Changes to a nanobody designed against a lipocalin-like domain-containing protein

The target, a lipocalin-like domain-containing protein from a Verrucomicrobiota bacterium: MNLKKQIAVIVLALTATTSPVWSQDRQPLPSPTAHTLHGTWRVTRTGVDCITGQDILSFPAIMTFNQGGTYTGYGVPPGGDPGQGTEYGVWQREPGSHNYSNRAVFYSYTAEGDFDGRGEATEAIQLTTADSFTGTGTVQIFDADGNLIATICATSTGTRFE

The starting nanobody, numbered sequentially along the chain: DVQLVESGGGSVQAGGSLRLSCAASGRTLSIYGVAWFRQAPGKEREFVVAIGARRRSTSYADSVKGRFTISVDNAKDTVYLQMNSLKPEDTAVYYCAAWFLNPEDKTVQPYWGLGTQVTVSS

Co-folded model of the target and the binder:
Amino acid sequence: MNLKKQIAVIVLALTATTSPVWSQDRQPLPSPTAHTLHGTWRVTRTGVDCITGQDILSFPAIMTFNQGGTYTGYGVPPGGDPGQGTEYGVWQREPGSHNYSNRAVFYSYTAEGDFDGRGEATEAIQLTTADSFTGTGTVQIFDADGNLIATICATSTGTRFE
Amino acid sequence: DVQLVESGGGSVQAGGSLRLSCAASGRTLSIYGVAWFRQAPGKEREFVVAIGARRRSTSYADSVKGRFTISVDNAKDTVYLQMNSLKPEDTAVYYCAAWFLNPEDKTVQPYWGLGTQVTVSS
């Protein structure tokens, strides 16, 4: 096949520019009907008893799962420090499923600005619809010396922001 | 094992003050966090205030901010709720809830008190 024929085929494909693919130069943010975790979500997080699963208390959060597998979120439980509610991490899809894993860290500091430890969160997330999910996970709390001082169990429900 | 017992409830005129106590007994666990909830007749239980044991950060419901103060005395295993400038709408059963660390696996365990009645008359 010569070069002119290949160029003509490419040009003809491009001249069918009424297709949605060609107009995607100015695509909006991902649709709320996307069938992946990608996007921003309104979340209710609920602390639960690790043994019985009984709900303890709930609080609002927001979670953003970026294309490429990075994650950021914000939420502060009652009694927490509003300035230390941001978490950063990664997420991935379990191949061939609606199941995802999320792993995140947040750091804690004293009012004086001294390092006071970290939280390490892991969560298993399942899309229940294109615009909703449930999650279960744990947060391990470490002091400034790196000692584990608490493990907290939690569930989540999310609805797609947009 | 761990029992929470509320005290300090009672009747008071609007504008008055009450101090609730919630005492833990039989414990071998460290306090991780504490919250107070209240339930008025015919209403759902609502959040009042929480305090974190480590940082002592507090979170108050808007309806009680500036009037209520929570504190924890770890030496006595006692939680206090100071309630000032009481209003008739503060009438409810008040429950304390405390989270204790399980020493074996470091998981937090919730415990609830039985509740104490607060009645504020106009």

The structures and binding effects were all computed rather than measured, and they may be mistaken.

1. The first mutant carried G52D in CDR2, where Gly52 only grazed the target's Gly79. With G52D included, the binder was predicted to underperform the starting design. Asp52 found no lasting partner and the binder moved, losing contacts with the target's Pro78 and Leu57, although its Arg55 gained a salt bridge to Asp116. A charged side chain probably fitted poorly so near the target's loop.

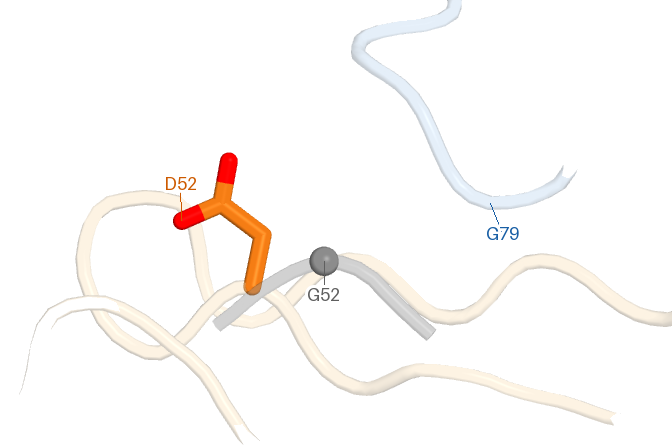
G52D beside the target's Gly79, with the old side chain in gray, the new one in orange and the target in blue. These views use one predicted model apiece and draw its polar contacts as dashes; the description keeps to bonds found in a majority of the models.

2. K106Q changed a CDR3 lysine that lay against the target's Ile149 and made a backbone hydrogen bond with Thr151. For this mutant, predicted association was disfavored relative to the starting design. Gln106 kept the backbone bond but lost Ile149, which suggests that lysine's long hydrocarbon stem supplied useful packing.

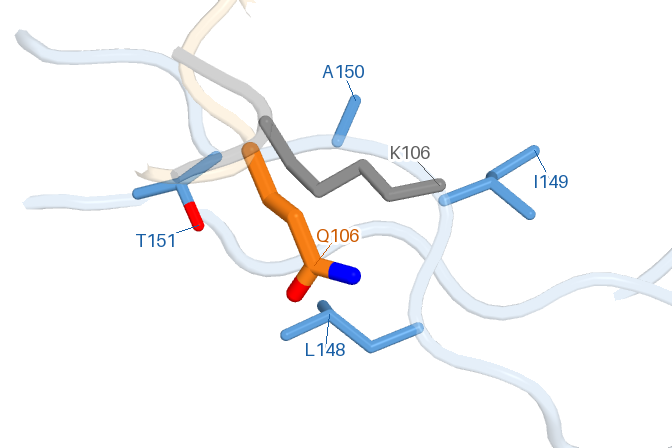
K106Q with the target's Leu148, Ile149, Ala150 and Thr151.

3. Y32E replaced a CDR1 tyrosine that rested on the target's Ala150 and Ile152. The computed effect on binding, judged against the starting design, was a large reduction. The mutant could not be placed reliably on the target, so its contacts were unknown. A carboxylate was probably a poor substitute for a ring on this nonpolar patch.

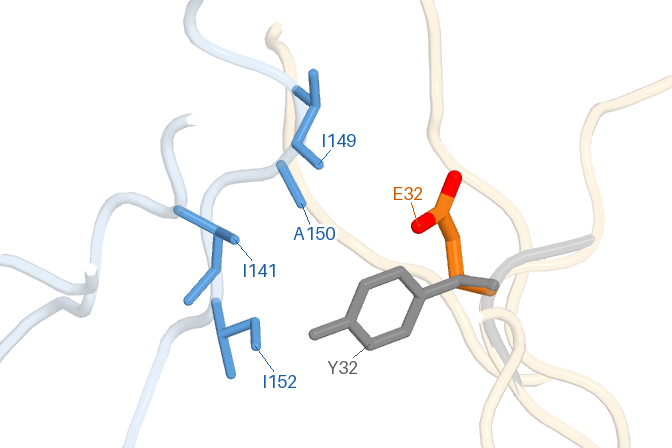
Y32E, overlaid on the earlier pose, with the target's Ile141, Ile149, Ala150 and Ile152.

4. S57Q lengthened a CDR2 serine that brushed the target's Gly79, Gly80 and Asp81. When the binder took on S57Q, the predicted result was essentially no change in binding. Gln57 reached the target's Pro82, and the binder's Arg55 gained a salt bridge to Asp116, but these additions brought no clear benefit. The starting design was retained.

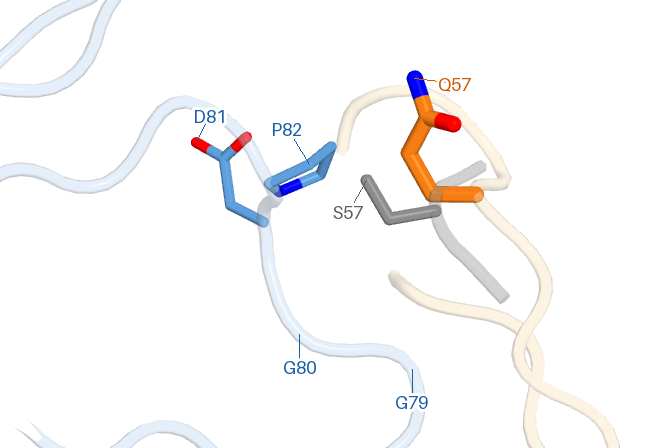
S57Q beside the target's loop from Gly79 to Pro82.

5. W99F altered a CDR3 tryptophan that leaned on the target's Ile56 and Leu57. Once it was made, the binder was expected to grip the target far more tightly than the starting design did. Phe99 kept only Ile56, and the binder's Ala50 left Pro78. However, its Arg45 gained a hydrogen bond to the backbone of the target's Asp55, and Arg55 settled against Asp116 in a salt bridge. The smaller ring may have let the surrounding interface seat better. This mutant became the best design so far, and W99F was carried forward.

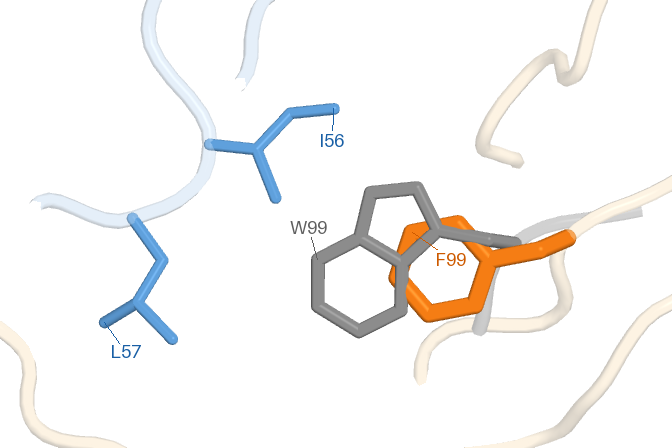
W99F with the target's Ile56 and Leu57.

6. Y32V put a small, branched side chain in place of the ring lying on the target's Ala150 and Ile152. With Y32V included, the binder was predicted to fall far short of the best design so far. In a shifted pose, Val32 merely skimmed the target's Gln6, while the binder's Arg54 and Arg55 lost their packing against Ile149 and Asp116, respectively. Taken with Y32E, this suggested that the patch needed the reach and broad face of a ring, beyond nonpolar character alone.

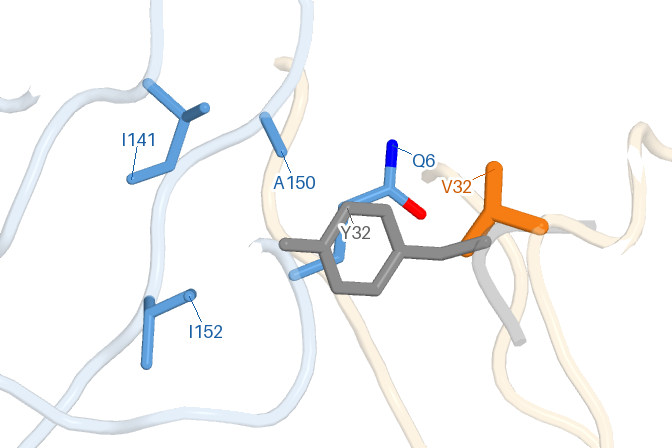
Y32V with the target's Gln6, Ile141, Ala150 and Ile152.

7. This mutant combined Y32S, A50S, R54F and P110L. Tyr32 had covered the target's Ala150 and Ile152, and Ala50 in CDR2 had grazed Gly79. Arg54, also in CDR2, had paired with Asp116 and touched Ile149, while Pro110 in CDR3 had met Asp49 and Ile56. Predicted association was strongly disfavored relative to the best design so far. The binder moved, and neither serine held a contact. Phe54 lay on Ile149 and Ala150 but could form no salt bridge, and Leu110 touched Ile56 and bonded to Asp49 through its backbone. Losing Tyr32 was a plausible cause, though no single change could be blamed.

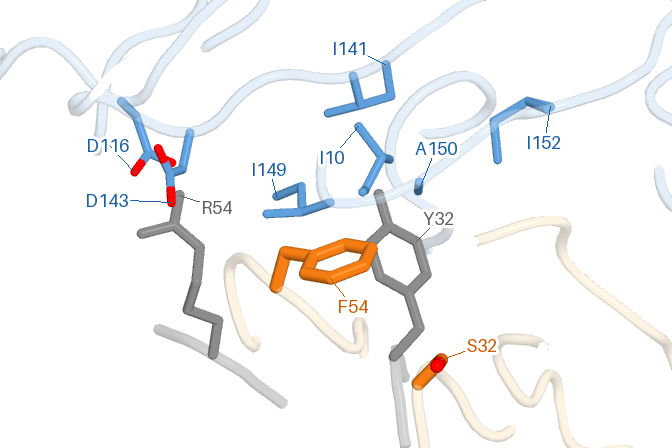
R54F and Y32S with target residues including Asp116, Ile149, Ala150 and Ile152.

8. R54K, L101D, K106H and P110F were made together. Arg54 had engaged the target's Asp116 and Ile149, Leu101 in CDR3 had touched Ala150, Lys106 had run along Leu148 to Thr151, and Pro110 had met Asp49 and Ile56. Their computed effect on binding, against the best design so far, was a large reduction. No trustworthy arrangement of the complex emerged. Placing Asp101 beside a nonpolar patch may have hurt, but the changes could not be separated.

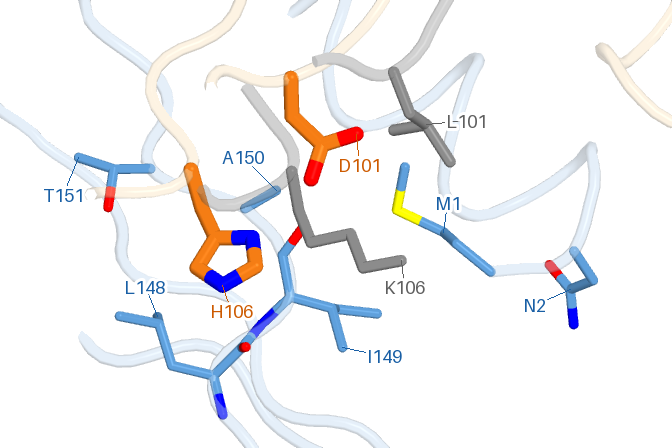
K106H and L101D with target residues including Leu148, Ile149, Ala150 and Thr151.

9. V108H changed a CDR3 valine whose backbone was hydrogen-bonded to that of the target's Thr151. When the binder took on V108H, the predicted result was a severe loss of binding relative to the best design so far. Its position on the target was too uncertain to show contacts. A bulky, polar ring may have been hard to accommodate where the two backbones ran so close.

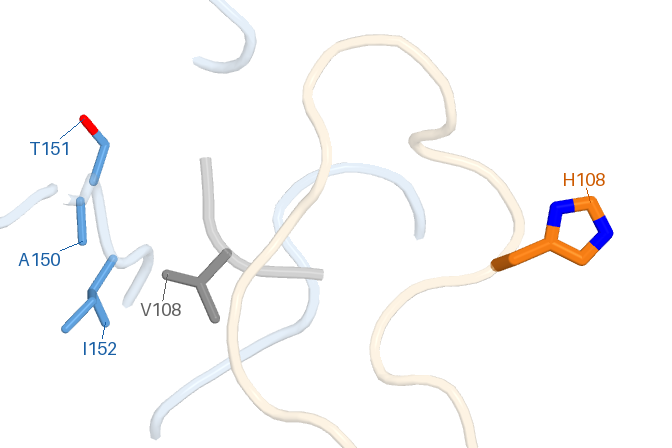
V108H, overlaid on the earlier pose, with the target's Ala150, Thr151 and Ile152.

10. V108L enlarged the same valine, paired with the target's Thr151, while keeping it nonpolar. Once it was made, the binder was expected to hold the target more loosely than the best design so far did. Leu108 kept the backbone bond and reached the target's Ile152, but the pose changed and the binder's Tyr32 lost that same residue. As with histidine, space seemed limiting, and the new contact apparently displaced a more valuable one.

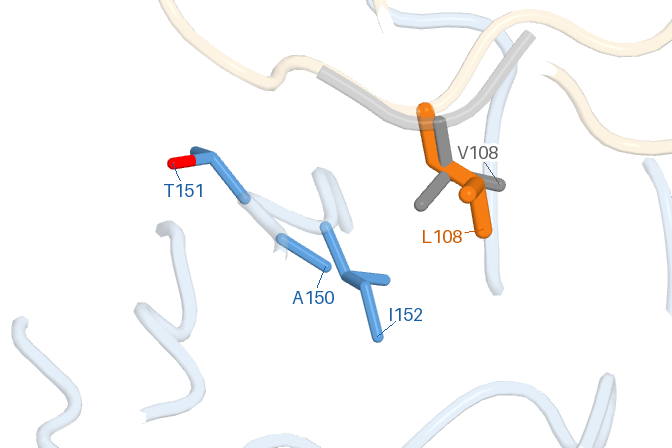
V108L with the target's Ala150, Thr151 and Ile152.

11. K106G removed the side chain that lay along the target's Leu148, Ile149 and Ala150, next to the backbone bond with Thr151. With K106G included, the binder was predicted to underperform the best design so far by a wide margin. The backbone bond survived, but the packing vanished, the binder moved, and its Arg45 released the target's Asp55. As with K106Q, the backbone bond alone seemed insufficient, and glycine may also have loosened the loop.

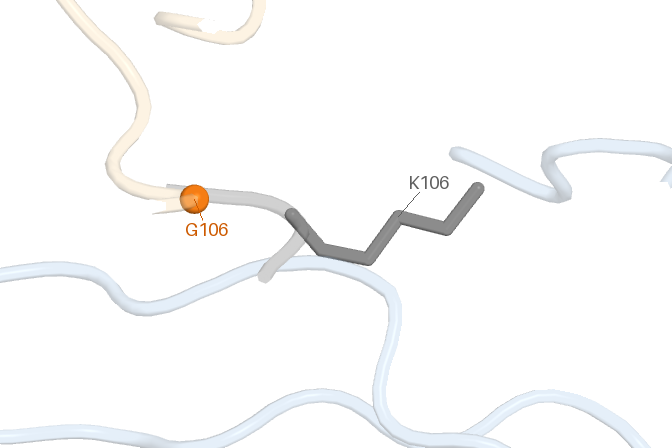
K106G, with the earlier binder overlaid on the new pose and no target residue near enough to draw.

12. S57A removed the hydroxyl from a serine that now lightly touched the target's Pro82. For this mutant, predicted association was on par with the best design so far, which was retained. Ala57 made no persistent contact. Since glutamine had also been neutral, this position appeared tolerant.

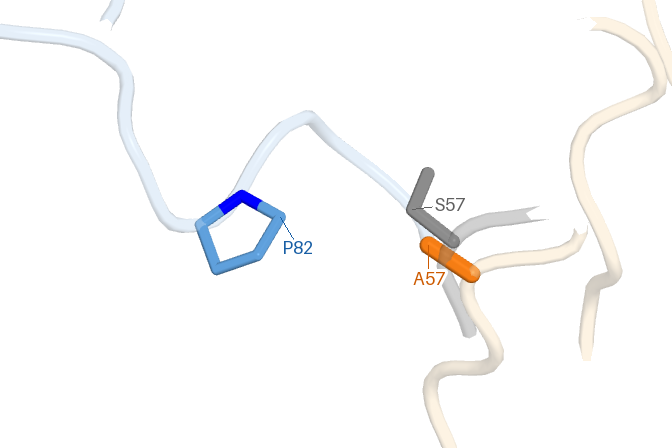
S57A with the target's Pro82.

13. This mutant combined A50M, S59V, L101I and D105I. In CDR2, Ala50 had grazed the target's Gly79, while Ser59 had rested on it and hydrogen-bonded to its backbone. In CDR3, Leu101 had touched Ala150, and Asp105 had brushed Leu148 and Thr151. The computed effect on binding, against the best design so far, was a reduction. In an altered pose, Val59 lay against Pro78 and Gly79 without the hydrogen bond, Met50 found no partner, and Ile101 and Ile105 only skimmed Ile149 and Thr151, respectively. The added nonpolar bulk apparently bought little packing, though individual effects were unresolved.

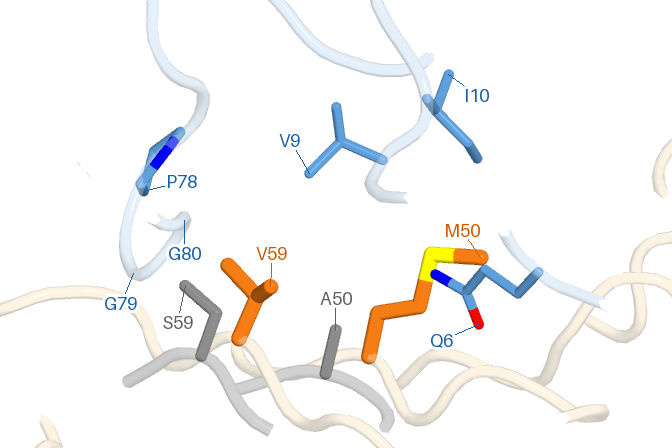
S59V and A50M with target residues including Pro78, Gly79 and Gly80.

14. P110G removed the proline ring that sat against the target's Asp49 and Ile56. When the binder took on P110G, the predicted result was an improvement in binding over the best design so far. Gly110 made a backbone hydrogen bond to Asp49, the binder's Phe99 reached Gly47 and Val48, and its Ala50 regained Pro78. In exchange, Arg45 and Ser59 lost their hydrogen bonds, and Arg55 its packing against Asp116. Unlike proline, glycine has a backbone NH to donate. Leu110 had also bonded to Asp49 in mutant 7, so glycine's small size and flexibility may have mattered too. P110G joined W99F in the best design so far.

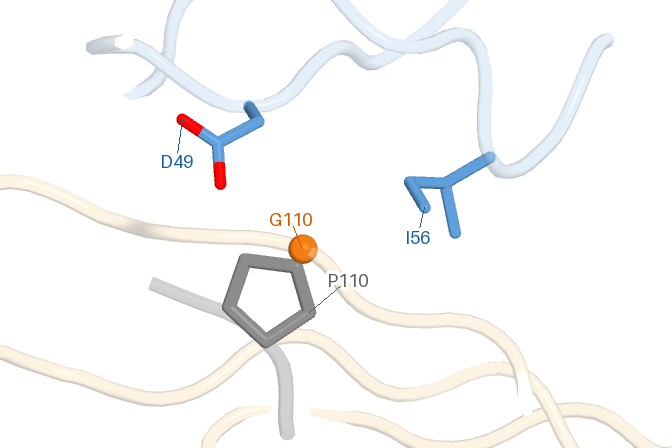
P110G with the target's Asp49 and Ile56.

15. G33F, R55K, T107I and V108A were made together. Gly33 in CDR1 had lacked a regular partner, and Arg55 had paired with the target's Asp116. In CDR3, Thr107 had touched Cys50, while Val108 had met Ile152 and made backbone bonds with Cys50 and Thr151. Once these changes were made, the binder was expected to grip more tightly than the best design so far did. Phe33 reached the target's Leu57 and Gly79, and Lys55 bridged Asp81 and Asp116 while hydrogen-bonding to the backbone of Tyr109. Ile107 and Ala108 kept their predecessors' contacts, and the binder's Ser57 engaged Gly80 and Pro82. Filling unused space and pairing more charges plausibly helped, but no change could be credited alone. All four were kept.

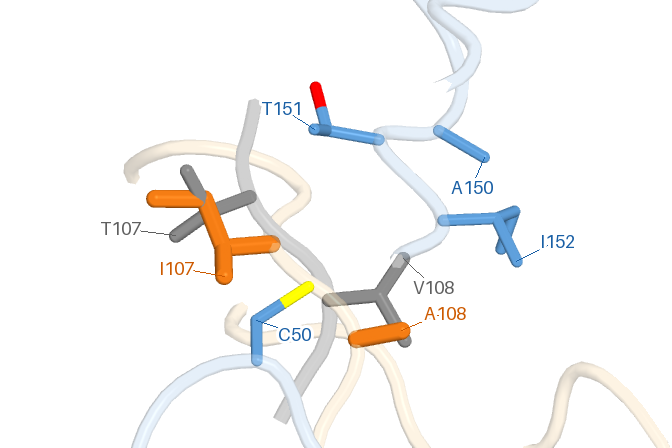
V108A and T107I with the target's Cys50, Ala150, Thr151 and Ile152.

The best design overall carried G33F, R55K, W99F, T107I, V108A and P110G. It had a confidently modelled interface and was predicted to bind far better than the starting design.

Its sequence: DVQLVESGGGSVQAGGSLRLSCAASGRTLSIYFVAWFRQAPGKEREFVVAIGARKRSTSYADSVKGRFTISVDNAKDTVYLQMNSLKPEDTAVYYCAAFFLNPEDKIAQGYWGLGTQVTVSS

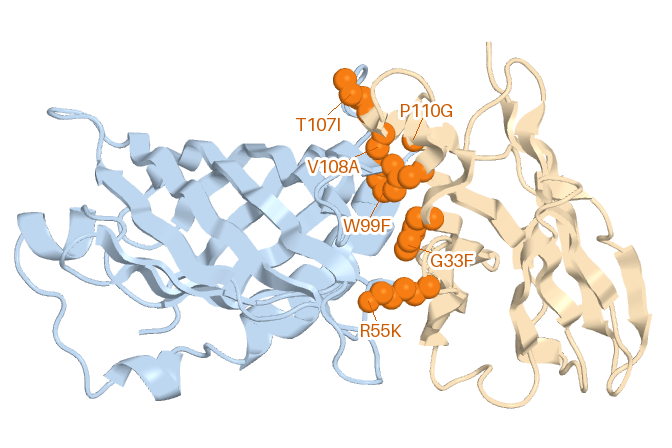
The final complex, with the target in pale blue, the binder in pale orange and the changed side chains as orange spheres.

For this target, the predictions favored a CDR3 whose backbone at binder positions 106 and 108 paired with the target's Thr151, flanked by nonpolar packing. They favored tyrosine at 32 over the target's Ala150 and Ile152, lysine's long stem at 106 along Ile149, and a small nonpolar side chain at 108. Phenylalanine was preferred to tryptophan at 99, near the target's Ile56, and glycine to proline at 110, beside Asp49. With less direct support, they favored an aromatic ring at 33 and positive charges at 54 and 55 facing the target's acidic patch of Asp116 and Asp81. Position 57 tolerated both a shorter and a longer side chain. The changes to avoid, by these predictions, were losing the ring at 32, placing an acid at 52, shortening the side chain at 106 and adding bulk at 108.